A phenylalanine projecting from a loop marked one edge of the binding site on the target, the UPF0125 protein HNQ86_000691 from Pseudomonadota. From there the site ran across several strands to an arginine-rich helix.

The target sequence was: MAESISVQVAYAAPDSVYLRDLRLPAGATVADALQACDLGQVLPALDVSALPVGIFSRKVGHDHRLRDGDRVELYRPLQLDPMQARRRRARGQDD

The starting design, a helical minibinder of 89 residues, was: MKEIREKQREEADELLREYLIMLNSLAILIPHDIAEGRLGSARRNYERISRLAKLFVELEEAFEEPDSEKAQKRRERLIKEIEREINGQ

Backbone model:
Amino acid sequence: MAESISVQVAYAAPDSVYLRDLRLPAGATVADALQACDLGQVLPALDVSALPVGIFSRKVGHDHRLRDGDRVELYRPLQLDPMQARRRRARGQDD
Amino acid sequence: MKEIREKQREEADELLREYLIMLNSLAILIPHDIAEGRLGSARRNYERISRLAKLFVELEEAFEEPDSEKAQKRRERLIKEIEREINGQ
């Protein structure tokens, strides 16, 4: 079993885009990729382990096993949950 | 009591929240992929995001109809299809 997989880690915010290529052992998980990259040093205010992630718009867990060519896409938390307004209106509104 | 419709509304709202979280980041990442020539990455994301947008609109239209067994089945089918798209395969 010679080789590793090539994956990417991406985090996009309005003022910057972080994108790094990584080589990891075959069988590595999303969590392994996040530990191997330097995103936590670049953005120390982020709790990277708590962020939701996807692979090309498919939501996955941090325990998801990566394949060669995967890109782990970290999603920013919402500052304001727009669904809160709908829930409050539906709860207080007569049908 | 309209328990099924209320449960479907909660499921739909949670799925929409997951979609909005993805869009919050991908709205920046997809144009960046395009500008950097990562066209395969951009296409994979844009196609899934577009399909999800259509499904959410259809689901909201199904919630606008009077509650019935037929409407509940339509919403259930759409919810399952959205779940499949978000979670893959």

Nothing was measured in a laboratory: every structure and outcome was a computational prediction. Each step applied two changes to the parent sequence, meaning the best design up to that point, and only improvements were carried forward.

The first step changed Arg44 to Gly and Arg48 to Leu in the binder's second helix. Arg44 had rested on target Phe56, while Arg48 had hydrogen-bonded to that residue's backbone and touched target Ser57 and Arg58. Predicted association was strongly disfavored relative to the parent sequence. The variant could not be placed reliably, perhaps because it lost support along this loop, or because glycine destabilized the helix.

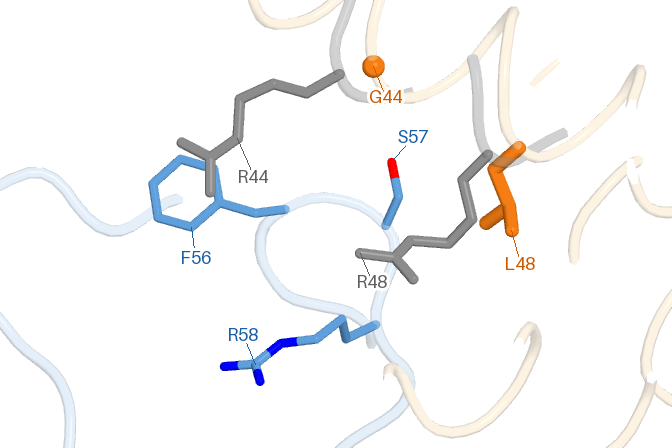
Arg44 to Gly and Arg48 to Leu, with old side chains gray, new ones orange, and target Phe56, Ser57 and Arg58 blue. Here and below, any dashes link polar atoms that lie close in one sampled model; the description keeps to bonds found in a majority of the models.

The second step combined Ile28 to Ser with Asn45 to Glu. Ile28 had covered target Ala12, Ala13 and Pro14; Asn45 had touched target Phe56 and hydrogen-bonded to Ser57 and Glu73. The modelled grip loosened greatly, leaving no dependable arrangement. Serine offers little nonpolar surface, and glutamate may have been repelled by target Glu73.

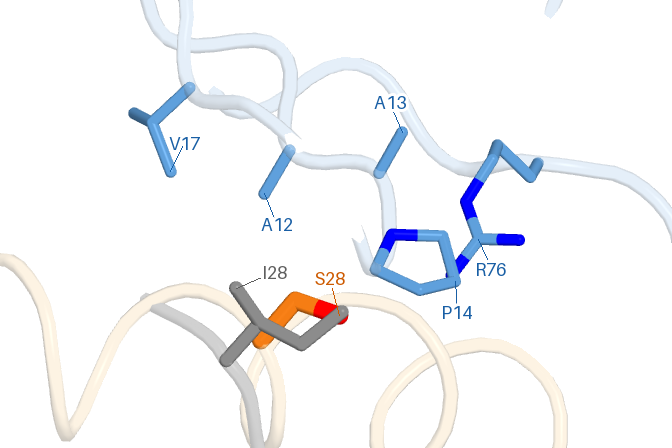
Ile28 to Ser beside target Ala12, Ala13 and Pro14.

Next came Arg9 to Gln and Asn24 to Val. Arg9 had lain near the like charge of target Arg86, and Asn24 had hydrogen-bonded to target Arg76 and touched Leu78. The variant ranked lower for predicted binding. Gln9 only grazed target Arg86, Val24 only grazed Leu78, and binder Arg17 lost its salt bridge to target Asp81. The missing polar bonds plausibly outweighed any relief from repulsion.

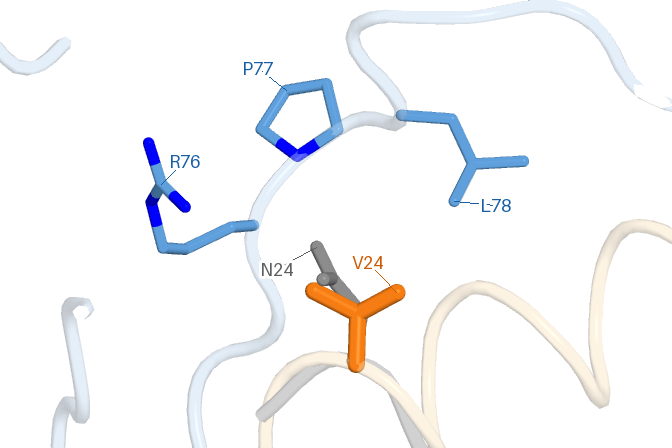
Asn24 to Val beside target Arg76, Pro77 and Leu78.

The fourth step changed Leu26 to Phe and Glu60 to Tyr. Leu26 had met target Ser57 and Tyr75, and Glu60 had formed a salt bridge with target Arg86. The computed hold loosened. Phe26 kept the leucine's contacts and added target Glu73, but Tyr60 found no lasting partner, and binder Asp13 lost target Met83 and Arg86. This suggested weaker anchoring to the target's helix.

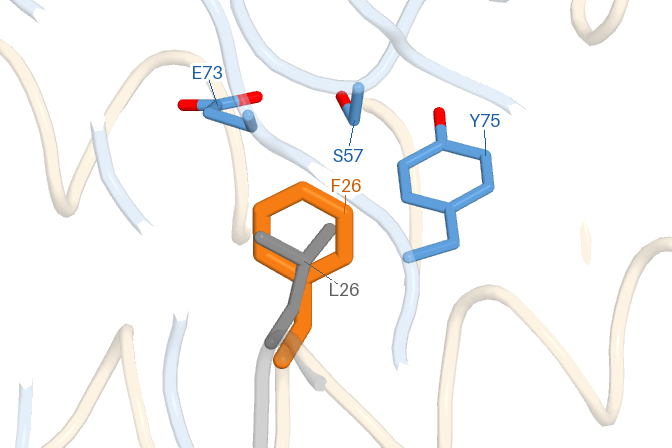
Leu26 to Phe beside target Ser57, Glu73 and Tyr75.

Asn24 to Met and Asn45 to Ile then replaced the amides bonded to target Arg76 and to Ser57 and Glu73, respectively. The expected effect on affinity was severely detrimental. No trustworthy complex emerged, possibly because nonpolar side chains could not reproduce those hydrogen bonds.

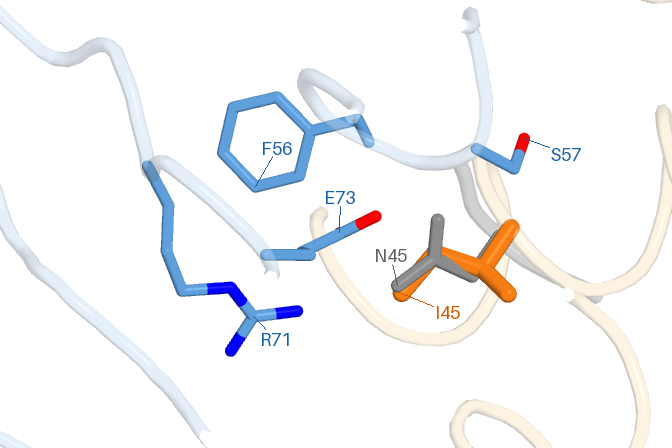
Asn45 to Ile beside target Phe56, Ser57 and Glu73.

The sixth step paired Met22 to Glu with Asn45 to Glu. Met22 had lain against target Ser57 and Tyr75, sharing the serine with binder Asn45. Predicted association was heavily disfavored, and the binder's position became uncertain. Enclosing carboxylates in the interface, one near target Glu73, was probably costly.

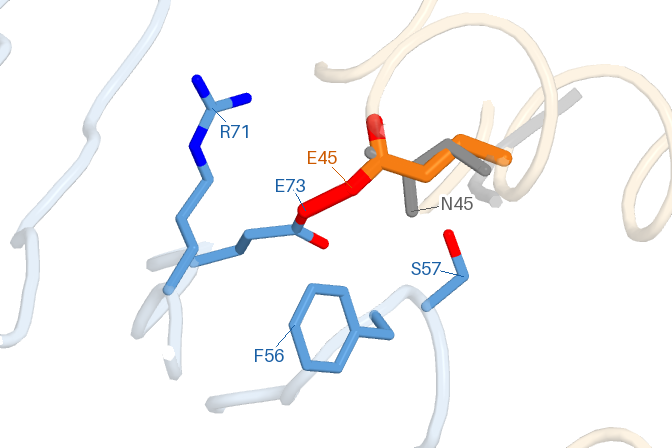
Asn45 to Glu beside target Phe56, Ser57 and Glu73.

In the seventh step, Asp13 to Trp accompanied Ile28 to Met. Asp13 had touched target Met83 and paired with Arg86, while Ile28 had covered target Ala12 through Pro14. The modelled grip loosened. Met28 retained those neighbors, Trp13 lay against target Arg86, Arg87 and Ala90, and binder Glu14 gained a salt bridge to Arg87. These gains may not have offset the lost charge pair and the approach of binder Arg48 to target Arg58.

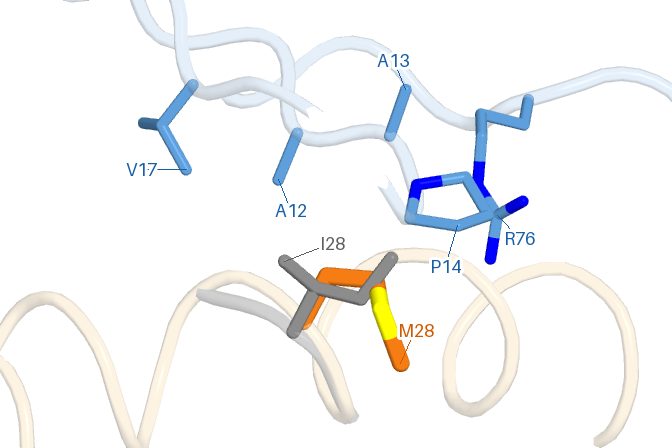
Ile28 to Met beside target Ala12, Ala13 and Pro14.

Asn24 to Ser and Arg44 to Leu followed, the first at the contact with target Arg76 and Leu78, the second at Phe56. Against the parent sequence, the variant ranked lower for predicted binding. Leu44 still met target Phe56, whereas Ser24 kept only a backbone hydrogen bond to Arg76, so serine may have been too short.

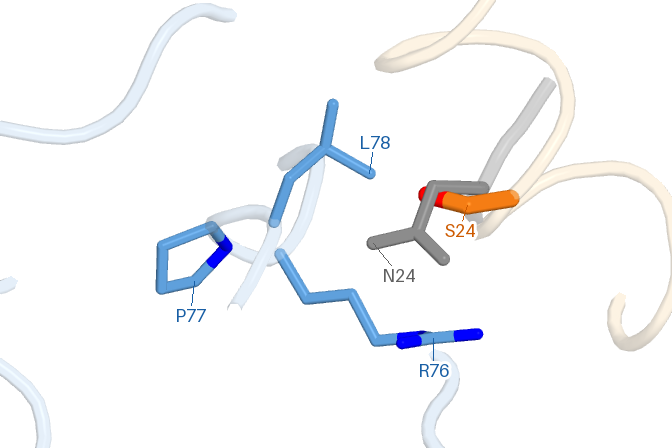
Asn24 to Ser beside target Arg76, Pro77 and Leu78.

The ninth step made Met22 to Gln, next to target Ser57 and Tyr75, and Glu60 to Tyr, at the salt bridge with target Arg86. The computed hold loosened sharply, with no credible placement. A polar amide may have suited the methionine's niche poorly, compounding the loss of charge.

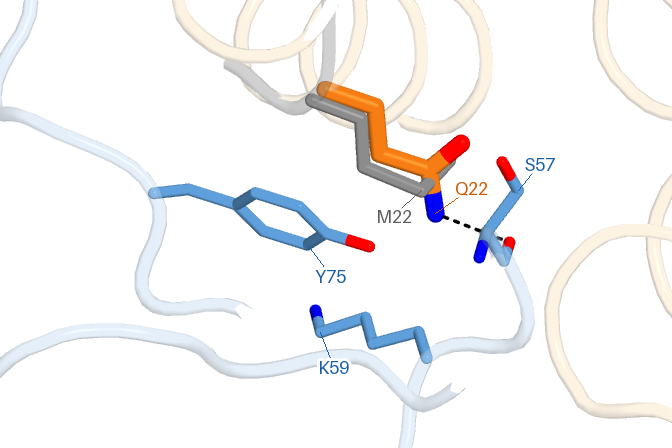
Met22 to Gln beside target Ser57, Lys59 and Tyr75.

The tenth step changed Leu16 to Met and Ser25 to Tyr. Leu16 had touched target Met83; Ser25 had sat against target Tyr75 and hydrogen-bonded to the Arg76 backbone. The expected effect on affinity was strongly detrimental. Contacts could not be assigned reliably, but a tyrosine ring was probably too large for so close an approach.

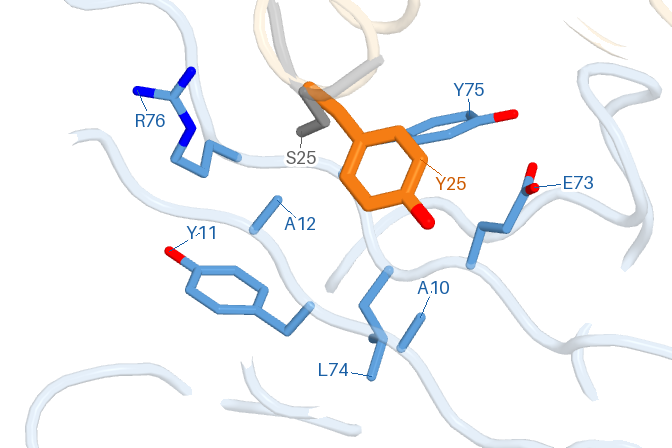
Ser25 to Tyr among target Ala10, Ala12, Glu73, Tyr75 and Arg76.

Arg38 to Val and Asn87 to Asp came next. Arg38, in a binder loop, had touched target Leu19 near the like-charged Arg71, and Asn87 had merely brushed target Arg58 and Lys59. Predicted association was about on par with the parent sequence, which was retained. Val38 grazed target Arg71, Asp87 stayed peripheral, and binder Leu29 lost contact with target Arg71 and Glu73. Reduced repulsion at position 38 may have balanced the lost packing.

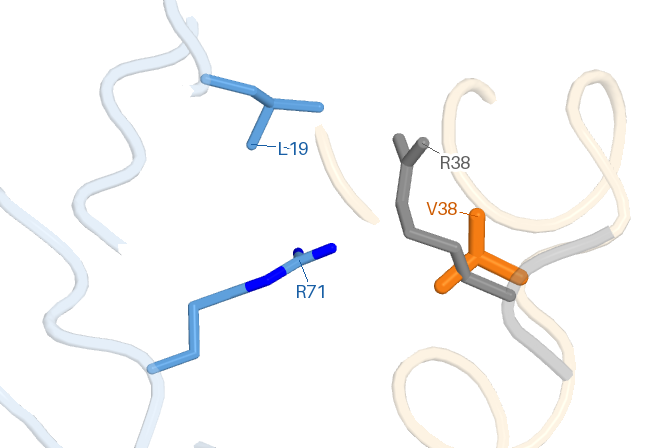
Arg38 to Val beside target Leu19 and Arg71.

The twelfth step, Arg17 to Gly with Glu60 to Phe, altered the salt-bridge partners of target Asp81 and Arg86. The modelled grip loosened. Gly17 only skimmed target Leu78, Phe60 made no persistent contact, and binder Asp13 again let go of target Met83 and Arg86. This end of the site appeared to depend on charge pairing.

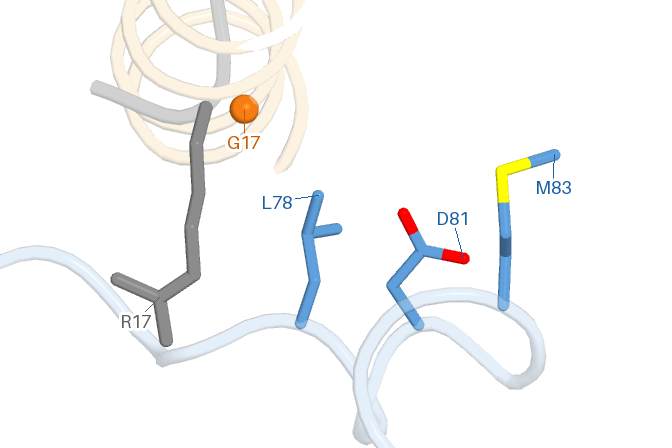
Arg17 to Gly beside target Leu78, Asp81 and Met83.

The thirteenth step changed Glu14 to Phe and Glu60 to Lys. Glu14 had scarcely reached target Arg87, whereas Glu60 had paired with Arg86. The variant ranked lower for predicted binding. Neither new residue engaged the target steadily, and binder Asp13 lost the same contacts. That recurrence suggested that Glu60 helped hold target Arg86 within reach of Asp13.

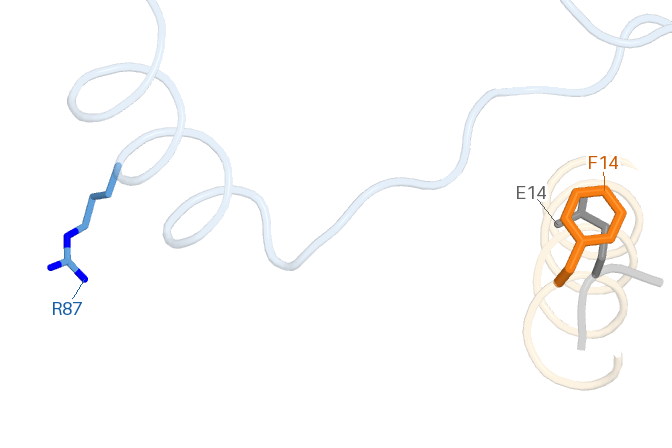
Glu14 to Phe beside target Arg87.

Ile28 to Gln and Asn45 to Glu revisited the nonpolar contact with target Ala12 through Pro14 and the hydrogen bonds to Ser57 and Glu73. The computed hold loosened greatly, and no convincing complex formed. Glu45 had now accompanied this result repeatedly, which made it suspect, although it was never changed alone.

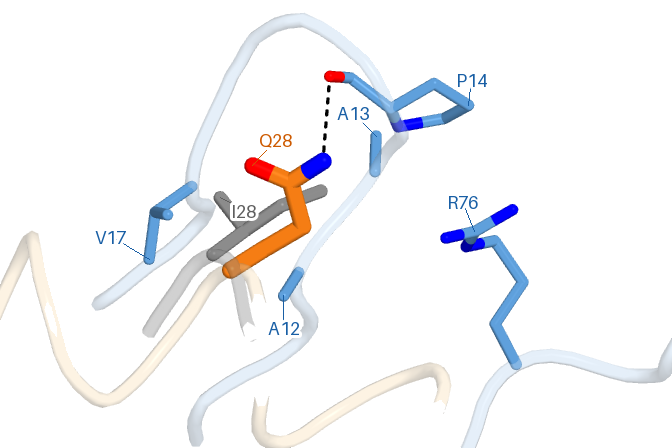
Ile28 to Gln beside target Ala12, Ala13 and Pro14.

The fifteenth step made Ser41 to Asp and Asn45 to Ala, both at residues that had leaned on target Phe56. The expected effect on affinity was detrimental. Asp41 kept that contact, but Ala45 retained only a backbone hydrogen bond to target Ser57. Alanine seemingly fitted without replacing the amide's bonds.

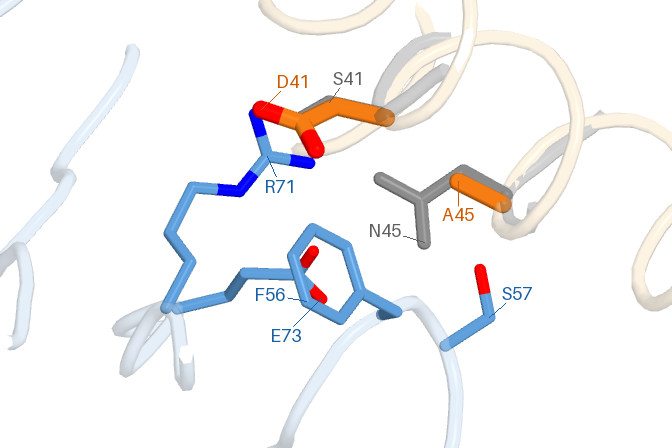
Ser41 to Asp and Asn45 to Ala beside target Phe56, Ser57, Arg71 and Glu73.

The sixteenth step changed Asn24 to Glu and Asn45 to Leu, at the amides bonded to target Arg76 and to Ser57 and Glu73. Predicted association was disfavored. Glu24 kept a backbone hydrogen bond to target Arg76 and contact with Leu78. Leu45 lay against target Phe56 and Ser57 without hydrogen bonds, suggesting that packing alone was insufficient there.

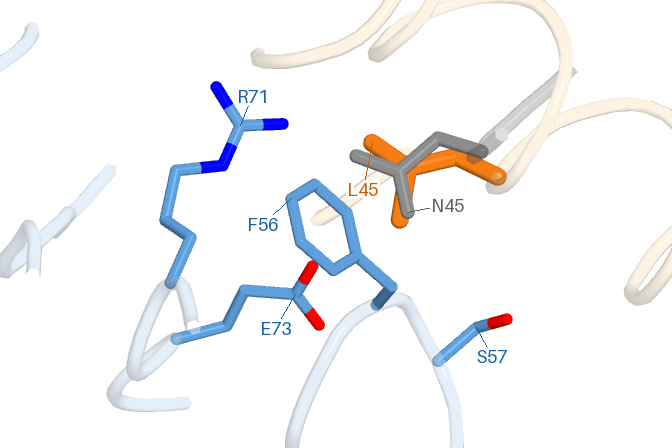
Asn45 to Leu beside target Phe56, Ser57 and Glu73.

The seventeenth step joined Glu18 to Asp with Asn24 to Glu. Glu18 had formed a salt bridge with target Lys59, and Asn24 had engaged target Arg76 and Leu78. The modelled grip tightened, and this variant became the parent sequence. Asp18 preserved the bridge and Glu24 behaved as in the preceding step, so the contacts did not explain the gain. A negative charge near target Arg76 may have helped.

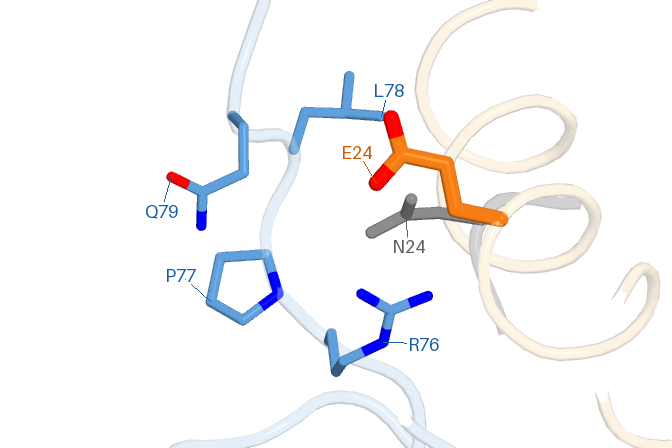
Asn24 to Glu beside target Arg76, Pro77 and Leu78.

The eighteenth step made Asp18 to Glu, at the bridge with target Lys59, and Leu26 to Ala, where leucine had met target Ser57 and Tyr75. The variant ranked far higher for predicted binding and became the parent sequence. Glu18 kept the bridge, and Ala26 only brushed target Ser57. Binder Glu24 traded its earlier contacts for a salt bridge with target Arg76, binder Ile21 and Ile86 settled against target Pro52 and Lys59, and binder Ser25 lost its hydrogen bond. The smaller alanine may have let the helix reseat, although its effect was not isolated.

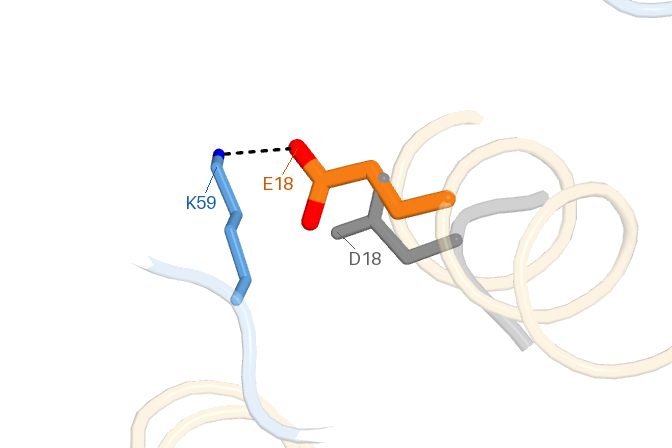
Asp18 to Glu beside target Lys59.

The nineteenth step changed Asp33 to Tyr and Arg44 to Trp. Asp33 had formed a salt bridge with target Arg71, and Arg44 had rested on target Phe56. The computed hold loosened drastically, and the binder could no longer be positioned with confidence. The lost charge pair, the added bulk, or both may have been responsible.

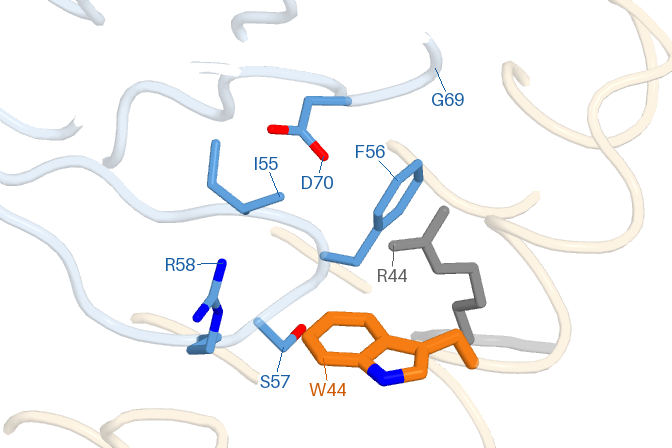
Arg44 to Trp, laid onto the earlier design's pose, beside target Phe56, Ser57 and Arg58.

The best design came from the eighteenth step. It differed from the start only by Asn24 to Glu and Leu26 to Ala, and was predicted to bind far better, with a confidently modelled interface.

Its sequence was: MKEIREKQREEADELLREYLIMLESAAILIPHDIAEGRLGSARRNYERISRLAKLFVELEEAFEEPDSEKAQKRRERLIKEIEREINGQ

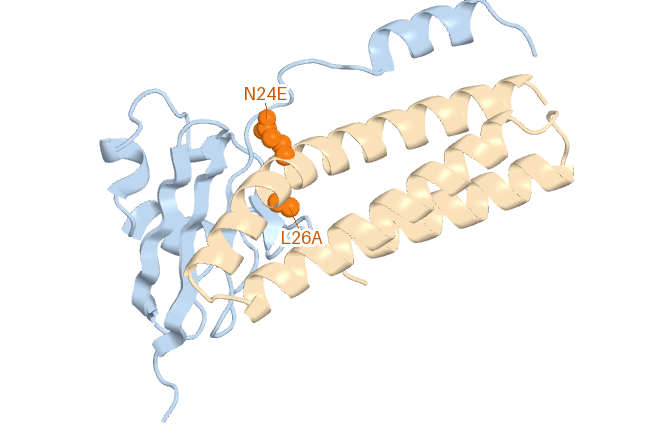
The final complex, with the target pale blue, the binder pale orange, and the changed side chains, Glu24 and Ala26, as orange spheres.

Taken together, the predictions favored a binder with a nonpolar face on its first helix: Ile21 and Met22 against target Tyr75, and Ile28 and Leu29 over the strand around target Ala12. They favored small side chains at binder positions 25 and 26, and asparagine at 45 to link target Ser57 and Glu73, flanked by binder Arg44 and Arg48 along the Phe56 loop. Complementary charges surrounded this center, with binder Asp13 and Glu60 facing target Arg86, and binder Arg17, Glu18, Glu24 and Asp33 facing target Asp81, Lys59, Arg76 and Arg71, respectively. Because changes came in pairs, each individual preference remained an inference. Within that limit, the predictions argued against bulky rings at binder positions 25 and 26, polar residues at 22 and 28, replacement of Asn45, and removal of the charges at 13, 17, 33 and 60.